Nanobody design against a YlxR domain-containing protein from Chloroflexota

Target sequence: MMSPKHIPLRTCVQCRQVKPKRELVRVVRSPQGTVEVDERGKAAGRGAYLCRNRVCWERALAGDRLGHALEIKISATDRERLAEYSCRFPAVEQEPADREKGERAAALAES

Starting nanobody, numbered sequentially along the chain: DVQLQASGGGSVQAGGSLRLSCVASQNVFYRILMGWYRQVPGSQRERVALIMGSYTEYAGSVEGRFTISRDNAKNSIYLQMNNLKPEDSAVYYCRAIGSRSYWGQGTQVTVSS

The two are predicted to dock like this:
Amino acid sequence: MMSPKHIPLRTCVQCRQVKPKRELVRVVRSPQGTVEVDERGKAAGRGAYLCRNRVCWERALAGDRLGHALEIKISATDRERLAEYSCRFPAVEQEPADREKGERAAALAES
Amino acid sequence: DVQLQASGGGSVQAGGSLRLSCVASQNVFYRILMGWYRQVPGSQRERVALIMGSYTEYAGSVEGRFTISRDNAKNSIYLQMNNLKPEDSAVYYCRAIGSRSYWGQGTQVTVSS
């Protein structure tokens, strides 16, 4: 028997937001140890998800969270390929609203 | 379009130092992946160093001798090359990875024995 239909959710490894899987990109460590984009979500290997926006990708490629989640040091060659891929996403600020929300939350915490 | 201009090459004796500079046009995104590459005639360009935010990486042959850095106010990246060896002689290119790869013109580095 099929379960009731629901929208699968995943967490972005960089910003930690939970989103519908279709709004994220799966990045996979293949059995051969390469790190690559898995557009279909079906490639074998350990995976992590990133938002479809430039800021999450820039931070992920400049930092350690993606490699840590995949349990591998991402090679320079793979990092170059991933950086090229990320340029397809718009270079918009991720969240002016997130900044406002964070500022208001901090103010509430102080009161 | 992004334009990259590399400079600072020259001739130096083995053991010496040089500092390469790469200035980008005002349309370069400061947080994109950038790097230095080098090429000896008849060979493929090889990656020397990469920088993106706090991430840096070096070819094994230059690690501990070369340092890549970025100055966002000057829209520039640099390569400090210390303890130079004859094997470091090459044309050096800077690269920025944006919507496509952008390459600077090369700057010649010659290290004499």

All structures and outcomes here are computed, not measured, with each mutation's effect inferred from a predicted model of the complex.

1. With E57D in the binder's CDR2, computed binding stays about the same. Aspartate keeps the negative charge on a shorter side chain and rests against target A76, as glutamate does. The pose shifts, bringing binder R31 against target R59 and taking binder I97 off target E80. The starting sequence remains the best design so far.

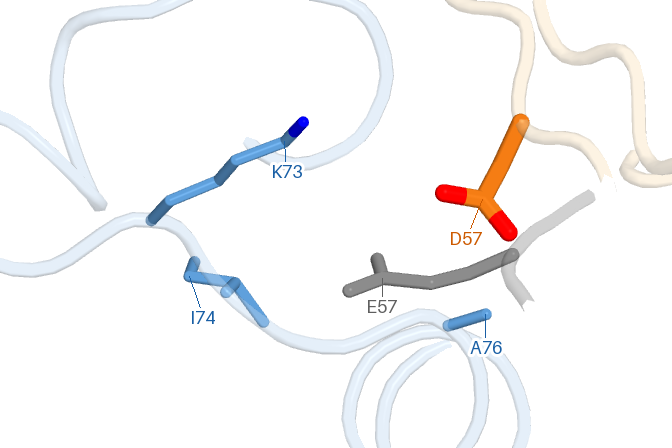
Binder mutation E57D near target K73, I74 and A76, with the old side chain gray, the new one orange and target residues blue. Dashes in these pictures mark polar contacts in a single prediction; the text goes by what most predictions agree on, which may be fewer bonds.

2. The candidate R31I/S54N/E57L/S101Y lowers computed binding and is set aside. In CDR1, isoleucine removes a positive charge near target R59 but finds no steady contact. In CDR2, N54 loses the serine's hydrogen bond to the backbone of target A62, while L57 still meets target A76. CDR3 position 101 only grazes target E84 with either residue. As the pose shifts, binder Y55 also loses its hydrogen bond to target R79. The lost bonds may outweigh the relief from charge repulsion.

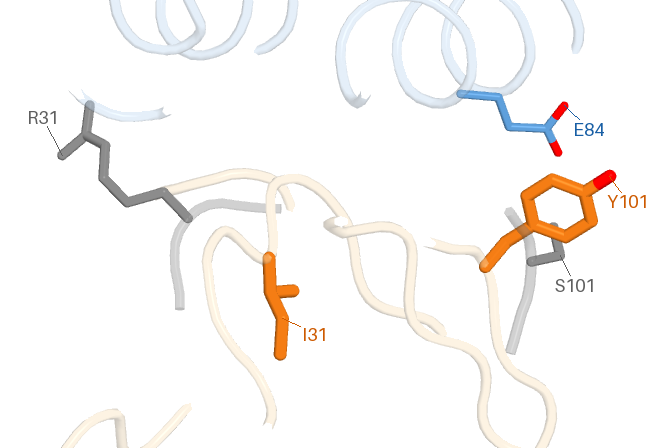
R31I and S101Y with target E84, the old binder laid onto the new pose.

3. For R31Q/S99W, computed binding goes down sharply. The model cannot place this binder reliably, so its contacts are unknown. Glutamine removes the charge near target R59, and tryptophan puts a large ring where CDR3's serine only brushes target C87. Crowding is possible, but the two effects cannot be separated, and neither mutation is kept.

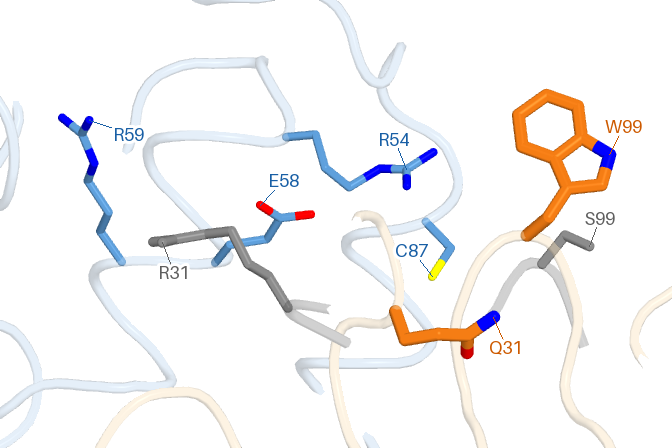
S99W and R31Q near target R54, E58, R59 and C87, the variant laid onto the earlier design's pose.

4. R31K/L50K/M52Y/Y55W brings a large drop in computed binding and is rejected. No trustworthy pose emerges. Beforehand, three of these binder residues form a CDR2 contact patch: L50 lies on target A76, M52 on target E58, L61 and A62, and Y55 on target A62 and R79. A charged lysine and two bulkier rings may fit this partly nonpolar surface poorly. K31 retains the original positive charge.

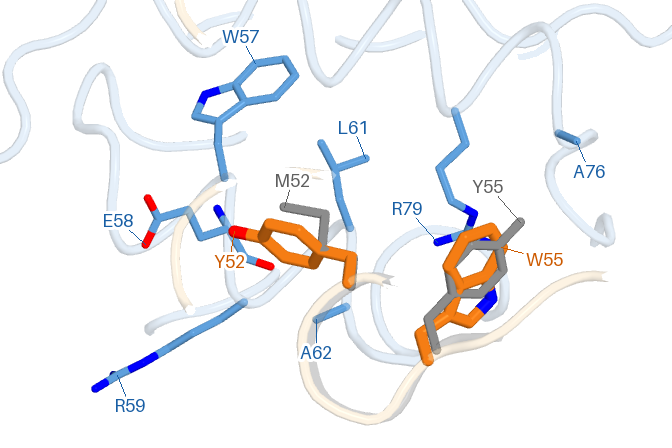
Y55W and M52Y near target E58, L61, A62, A76 and R79, the variant laid onto the earlier design's pose.

5. Computed binding goes down with L33V/L50I/G53E/G98A. In CDR1, L33 sits against target E80 and A83, whereas the shorter valine hardly reaches A83. Binder I50 keeps the contact with target A76, and positions 53 and 98 stay marginal, near target A62 and C87 respectively. The shifted pose moves binder M52 from target E58 to R79. Thinner packing at position 33 is one plausible cost, though replacing two glycines may also restrict the loops. The candidate is dropped.

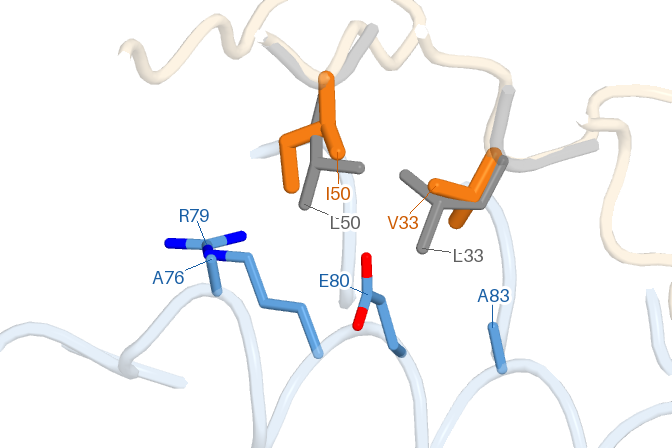
L33V and L50I near target A76, R79, E80 and A83.

6. Under G53V/S54T, both in CDR2, computed binding falls. Valine presses against target A62, which glycine scarcely touches, and threonine preserves the hydrogen bond to that residue's backbone. However, the pose shifts and binder M52 loses its own contact with A62. Two beta-branched residues side by side may strain the loop, trading one contact for another. The starting sequence stands.

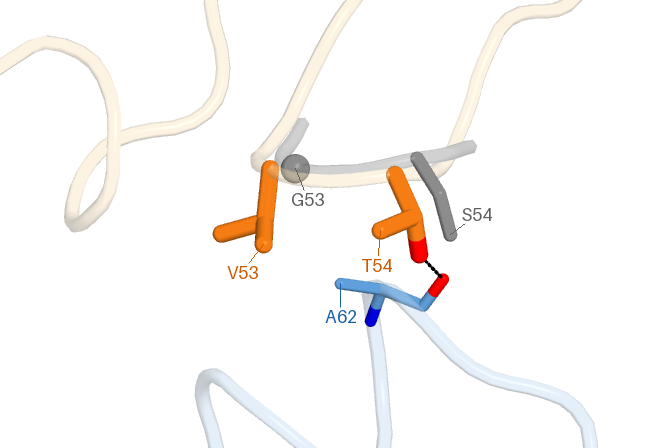
S54T and G53V beside target A62.

7. L33E/Y55W/R95Y/I97N sends computed binding far down and is discarded. The predicted pose is too uncertain to read, but the old contacts suggest reasons. In CDR3, R95 forms salt bridges with target E80 and E84, which tyrosine cannot replace. Binder L33 and I97 cover target E80 and A83; the mutations make both polar and put a negative charge near the target's glutamates. W55 also enlarges the ring beside target A62 and R79. No single cause is isolated.

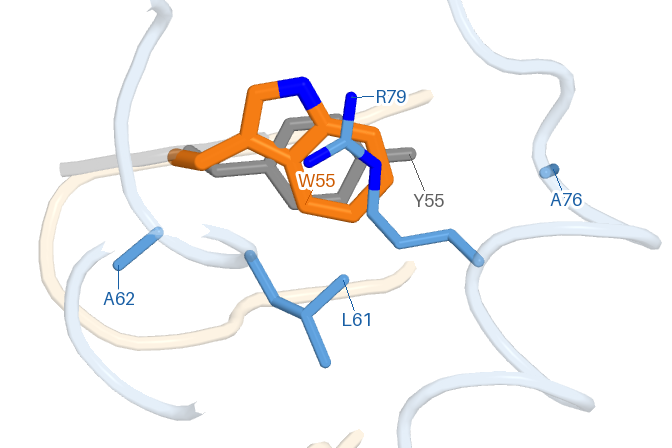
Y55W near target L61, A62, A76 and R79, the variant laid onto the earlier design's pose.

8. The single CDR3 mutation S99F takes computed binding down. Serine only skims target C87, and phenylalanine, for all its size, makes just glancing contact with target R54, C87 and R88 in a shifted pose. Together with the tryptophan in candidate 3, this suggests that position 99 offers no pocket for an aromatic ring. Serine stays.

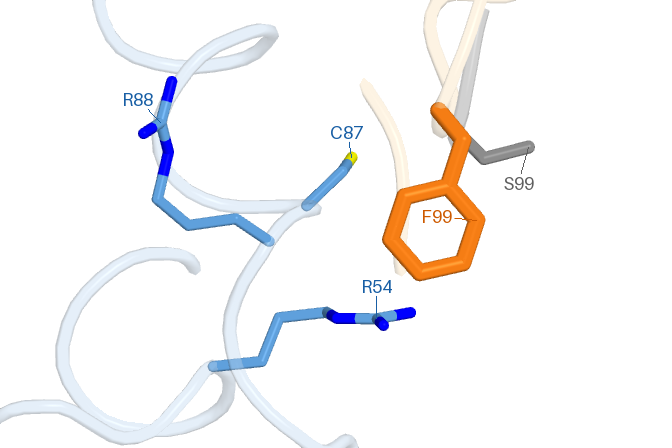
S99F near target R54, C87 and R88.

9. With M52I/I97L, computed binding goes up. In CDR2, isoleucine gives up methionine's contact with target E58 and keeps the nonpolar L61 and A62. In CDR3, leucine still covers target A83 and E84 but exchanges E80 for C87. The pose shifts, and binder I32 now meets target A83. Both new side chains trade a charged neighbor for a more nonpolar setting, which may explain the gain, though neither is tested alone. This becomes the best design so far.

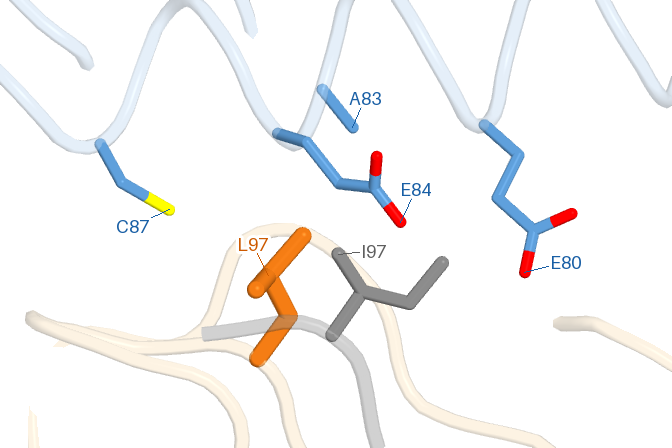
I97L near target E80, A83, E84 and C87.

10. Y30R/Y55W leaves computed binding essentially level. In CDR1, arginine keeps the tyrosine's contact with target A91 but loses the one with R54. In CDR2, tryptophan adds target A76 to A62 and R79, but lacks the tyrosine's hydrogen bond to R79. Gains and losses may cancel, and neither mutation is adopted here. W55 can evidently be accommodated, so it need not be the cause of the drops in candidates 4 and 7.

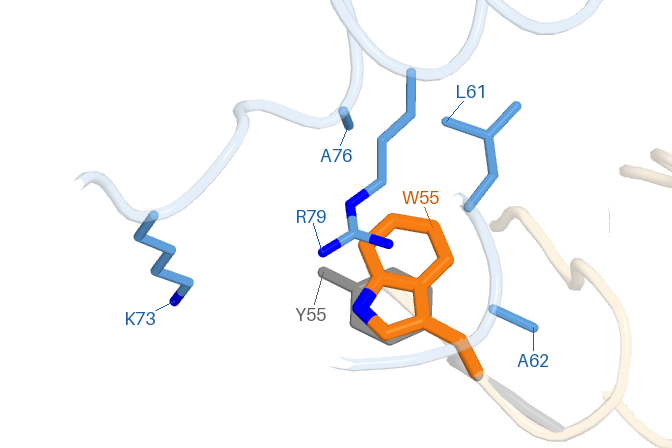
Y55W near target L61, A62, K73, A76 and R79.

11. Computed binding rises with F29S/Y30R/T56I/G98N. Binder R30 again touches target A91 and leaves R54, but this time it also forms a salt bridge with target E58. In CDR3, where glycine only grazes target R54 and C87, the backbone of N98 hydrogen-bonds to R54. Binder positions 29 and 56 have no steady target contact before or after. The new polar links may help, but credit belongs to the group, and all four mutations are carried forward.

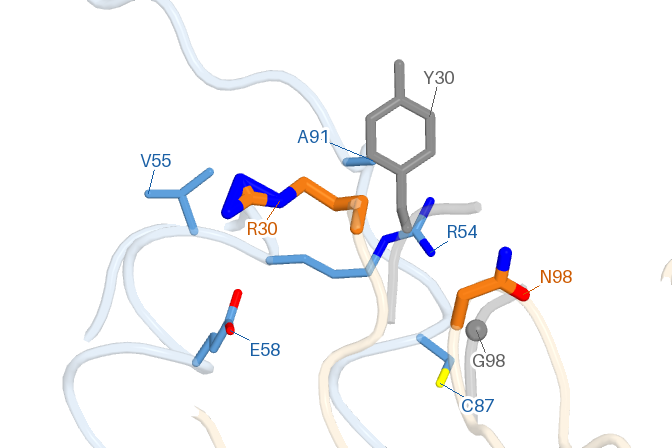
Y30R and G98N near target R54, V55, E58, C87 and A91.

12. E57D is tried on this new background, and computed binding goes up. Both acidic side chains lie against target A76, and the only other change is that binder L50 loses contact with that alanine. The contacts do not explain the gain. Since the same mutation makes no difference in candidate 1, its effect appears to depend on the surrounding sequence. D57 joins the best design so far.

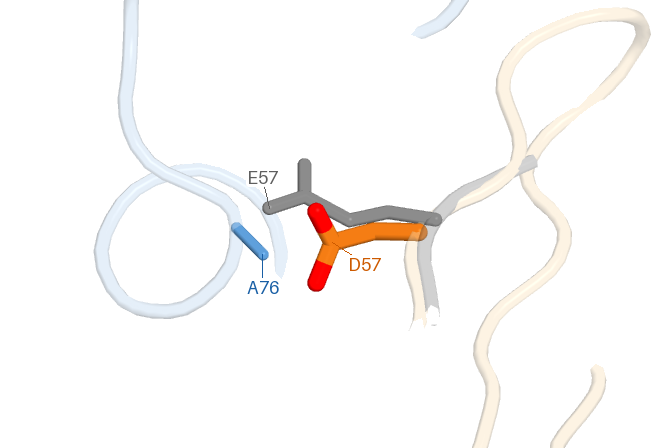
E57D beside target A76.

13. After N98S, computed binding holds roughly steady. The CDR3 backbone hydrogen bond to target R54 disappears, leaving serine in faint contact with R54 and C87. Meanwhile, binder R30 settles against target A91 and binder L33 against target A83. Either these contacts compensate or the hydrogen bond contributes little. N98 is retained.

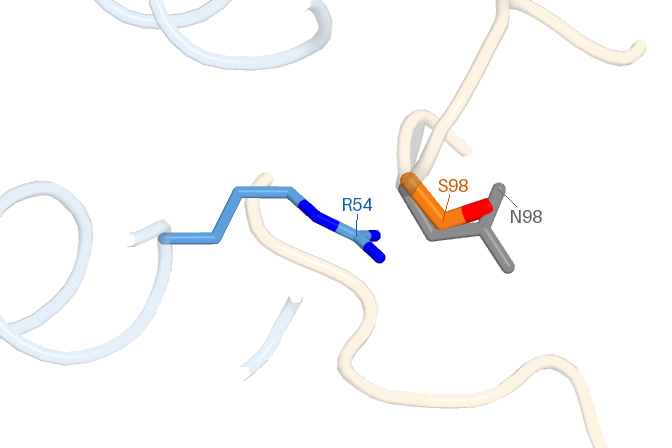
N98S beside target R54.

14. R31K makes no real difference to computed binding and is not adopted. Both side chains are positive, and both only brush target E58, so this CDR1 position seems peripheral in the current pose. Binder N98 loses its hydrogen bond to target R54, a second sign that this bond is dispensable.

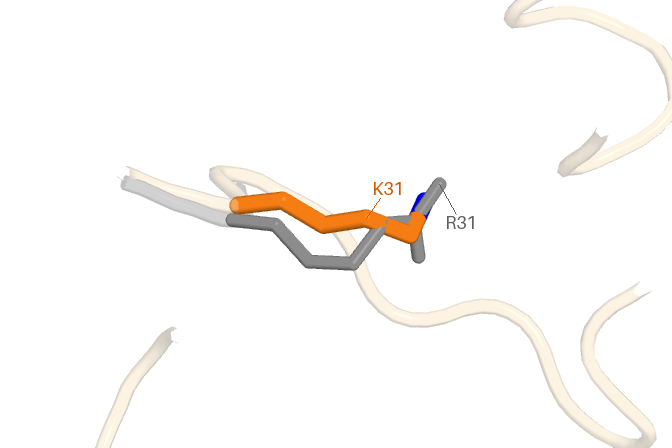
R31K, the old binder laid onto the new pose, with no target residue close enough to be drawn.

15. The pair R30H/R95H brings computed binding down and is rejected. Binder R30, by now only loosely in touch with target E58, gives way to a histidine with no steady contact. The larger change is in CDR3, where R95 bridges target E80 and E84 but H95 hardly reaches E80. Histidine is shorter and mostly uncharged at neutral pH, so the lost salt bridges are the likeliest cause, though this is not isolated. Binder I32 also comes off target R54 and E58.

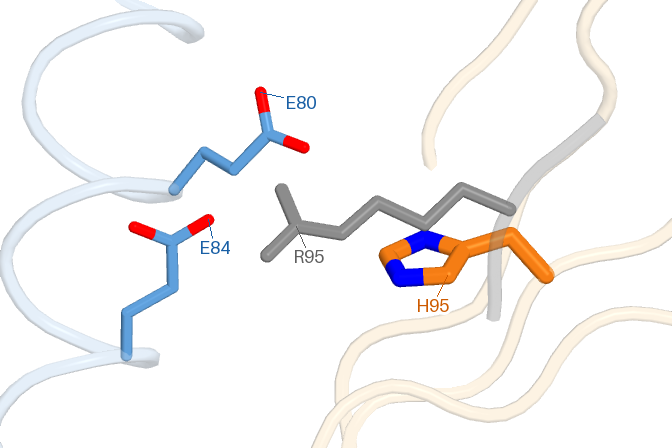
R95H near target E80 and E84.

16. With L33P/L97N, computed binding goes down steeply. Proline touches target A83 instead of E80 and may distort the backbone at the end of CDR1. In CDR3, leucine lies across target A83, E84 and C87, while the polar asparagine only skims them. Binder I32 loses target R54 and E58, and binder R31 comes close to the like-charged target R59. The two leucines probably support a shared nonpolar patch, and both are kept.

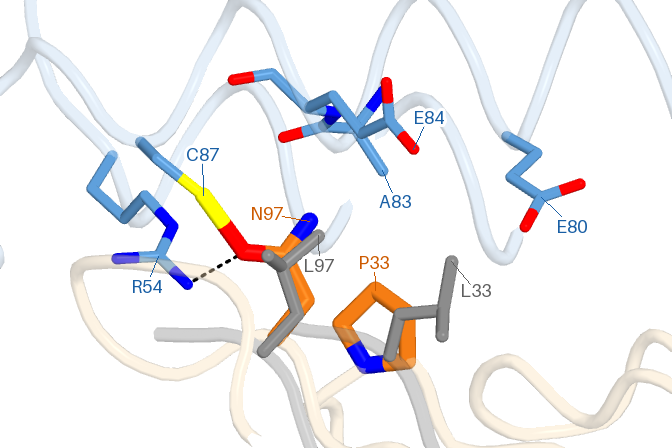
L97N and L33P near target R54, E80, A83, E84 and C87.

The best design overall is candidate 12, which carries F29S/Y30R/M52I/T56I/E57D/I97L/G98N. Its computed binding is far above that of the start, and its interface is predicted with confidence.

Final sequence: DVQLQASGGGSVQAGGSLRLSCVASQNVSRRILMGWYRQVPGSQRERVALIIGSYIDYAGSVEGRFTISRDNAKNSIYLQMNNLKPEDSAVYYCRALNSRSYWGQGTQVTVSS

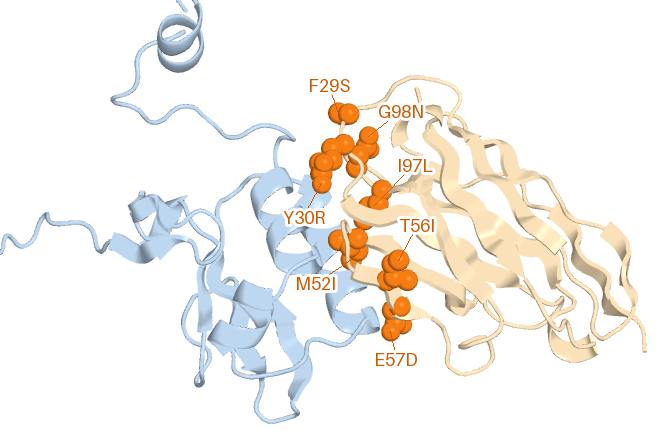
The whole final complex, with the target pale blue, the binder pale orange and side chains that differ from the start as orange spheres.

The predictions favor a binder that pairs with the target's helical glutamates and covers the nonpolar residues around them. Binder R95 supplies a long, positive side chain for target E80 and E84. Two framework residues, never mutated here, also engage E80: R47 through a salt bridge and Y37 through a hydrogen bond. R47 additionally hydrogen-bonds to target T77.

Around these, the predictions favor medium-sized aliphatic side chains on the binder: L97 on target A83, E84 and C87, I52 on target L61, A62 and R79, L33 on target E80, and I32 on target R54, E58 and A83. An aromatic ring at binder position 55 covers target A62, A76 and R79, and aspartate at 57 is preferred in the later background. Binder positions 31 and 98 tolerate the conservative swaps R31K and N98S.

The predictions disfavor an aromatic ring at binder position 99. On the weaker evidence of combined mutations, they also argue against replacing R95, putting asparagine at 97, shortening or charging L33 or replacing it with proline, and enlarging G53 and S54.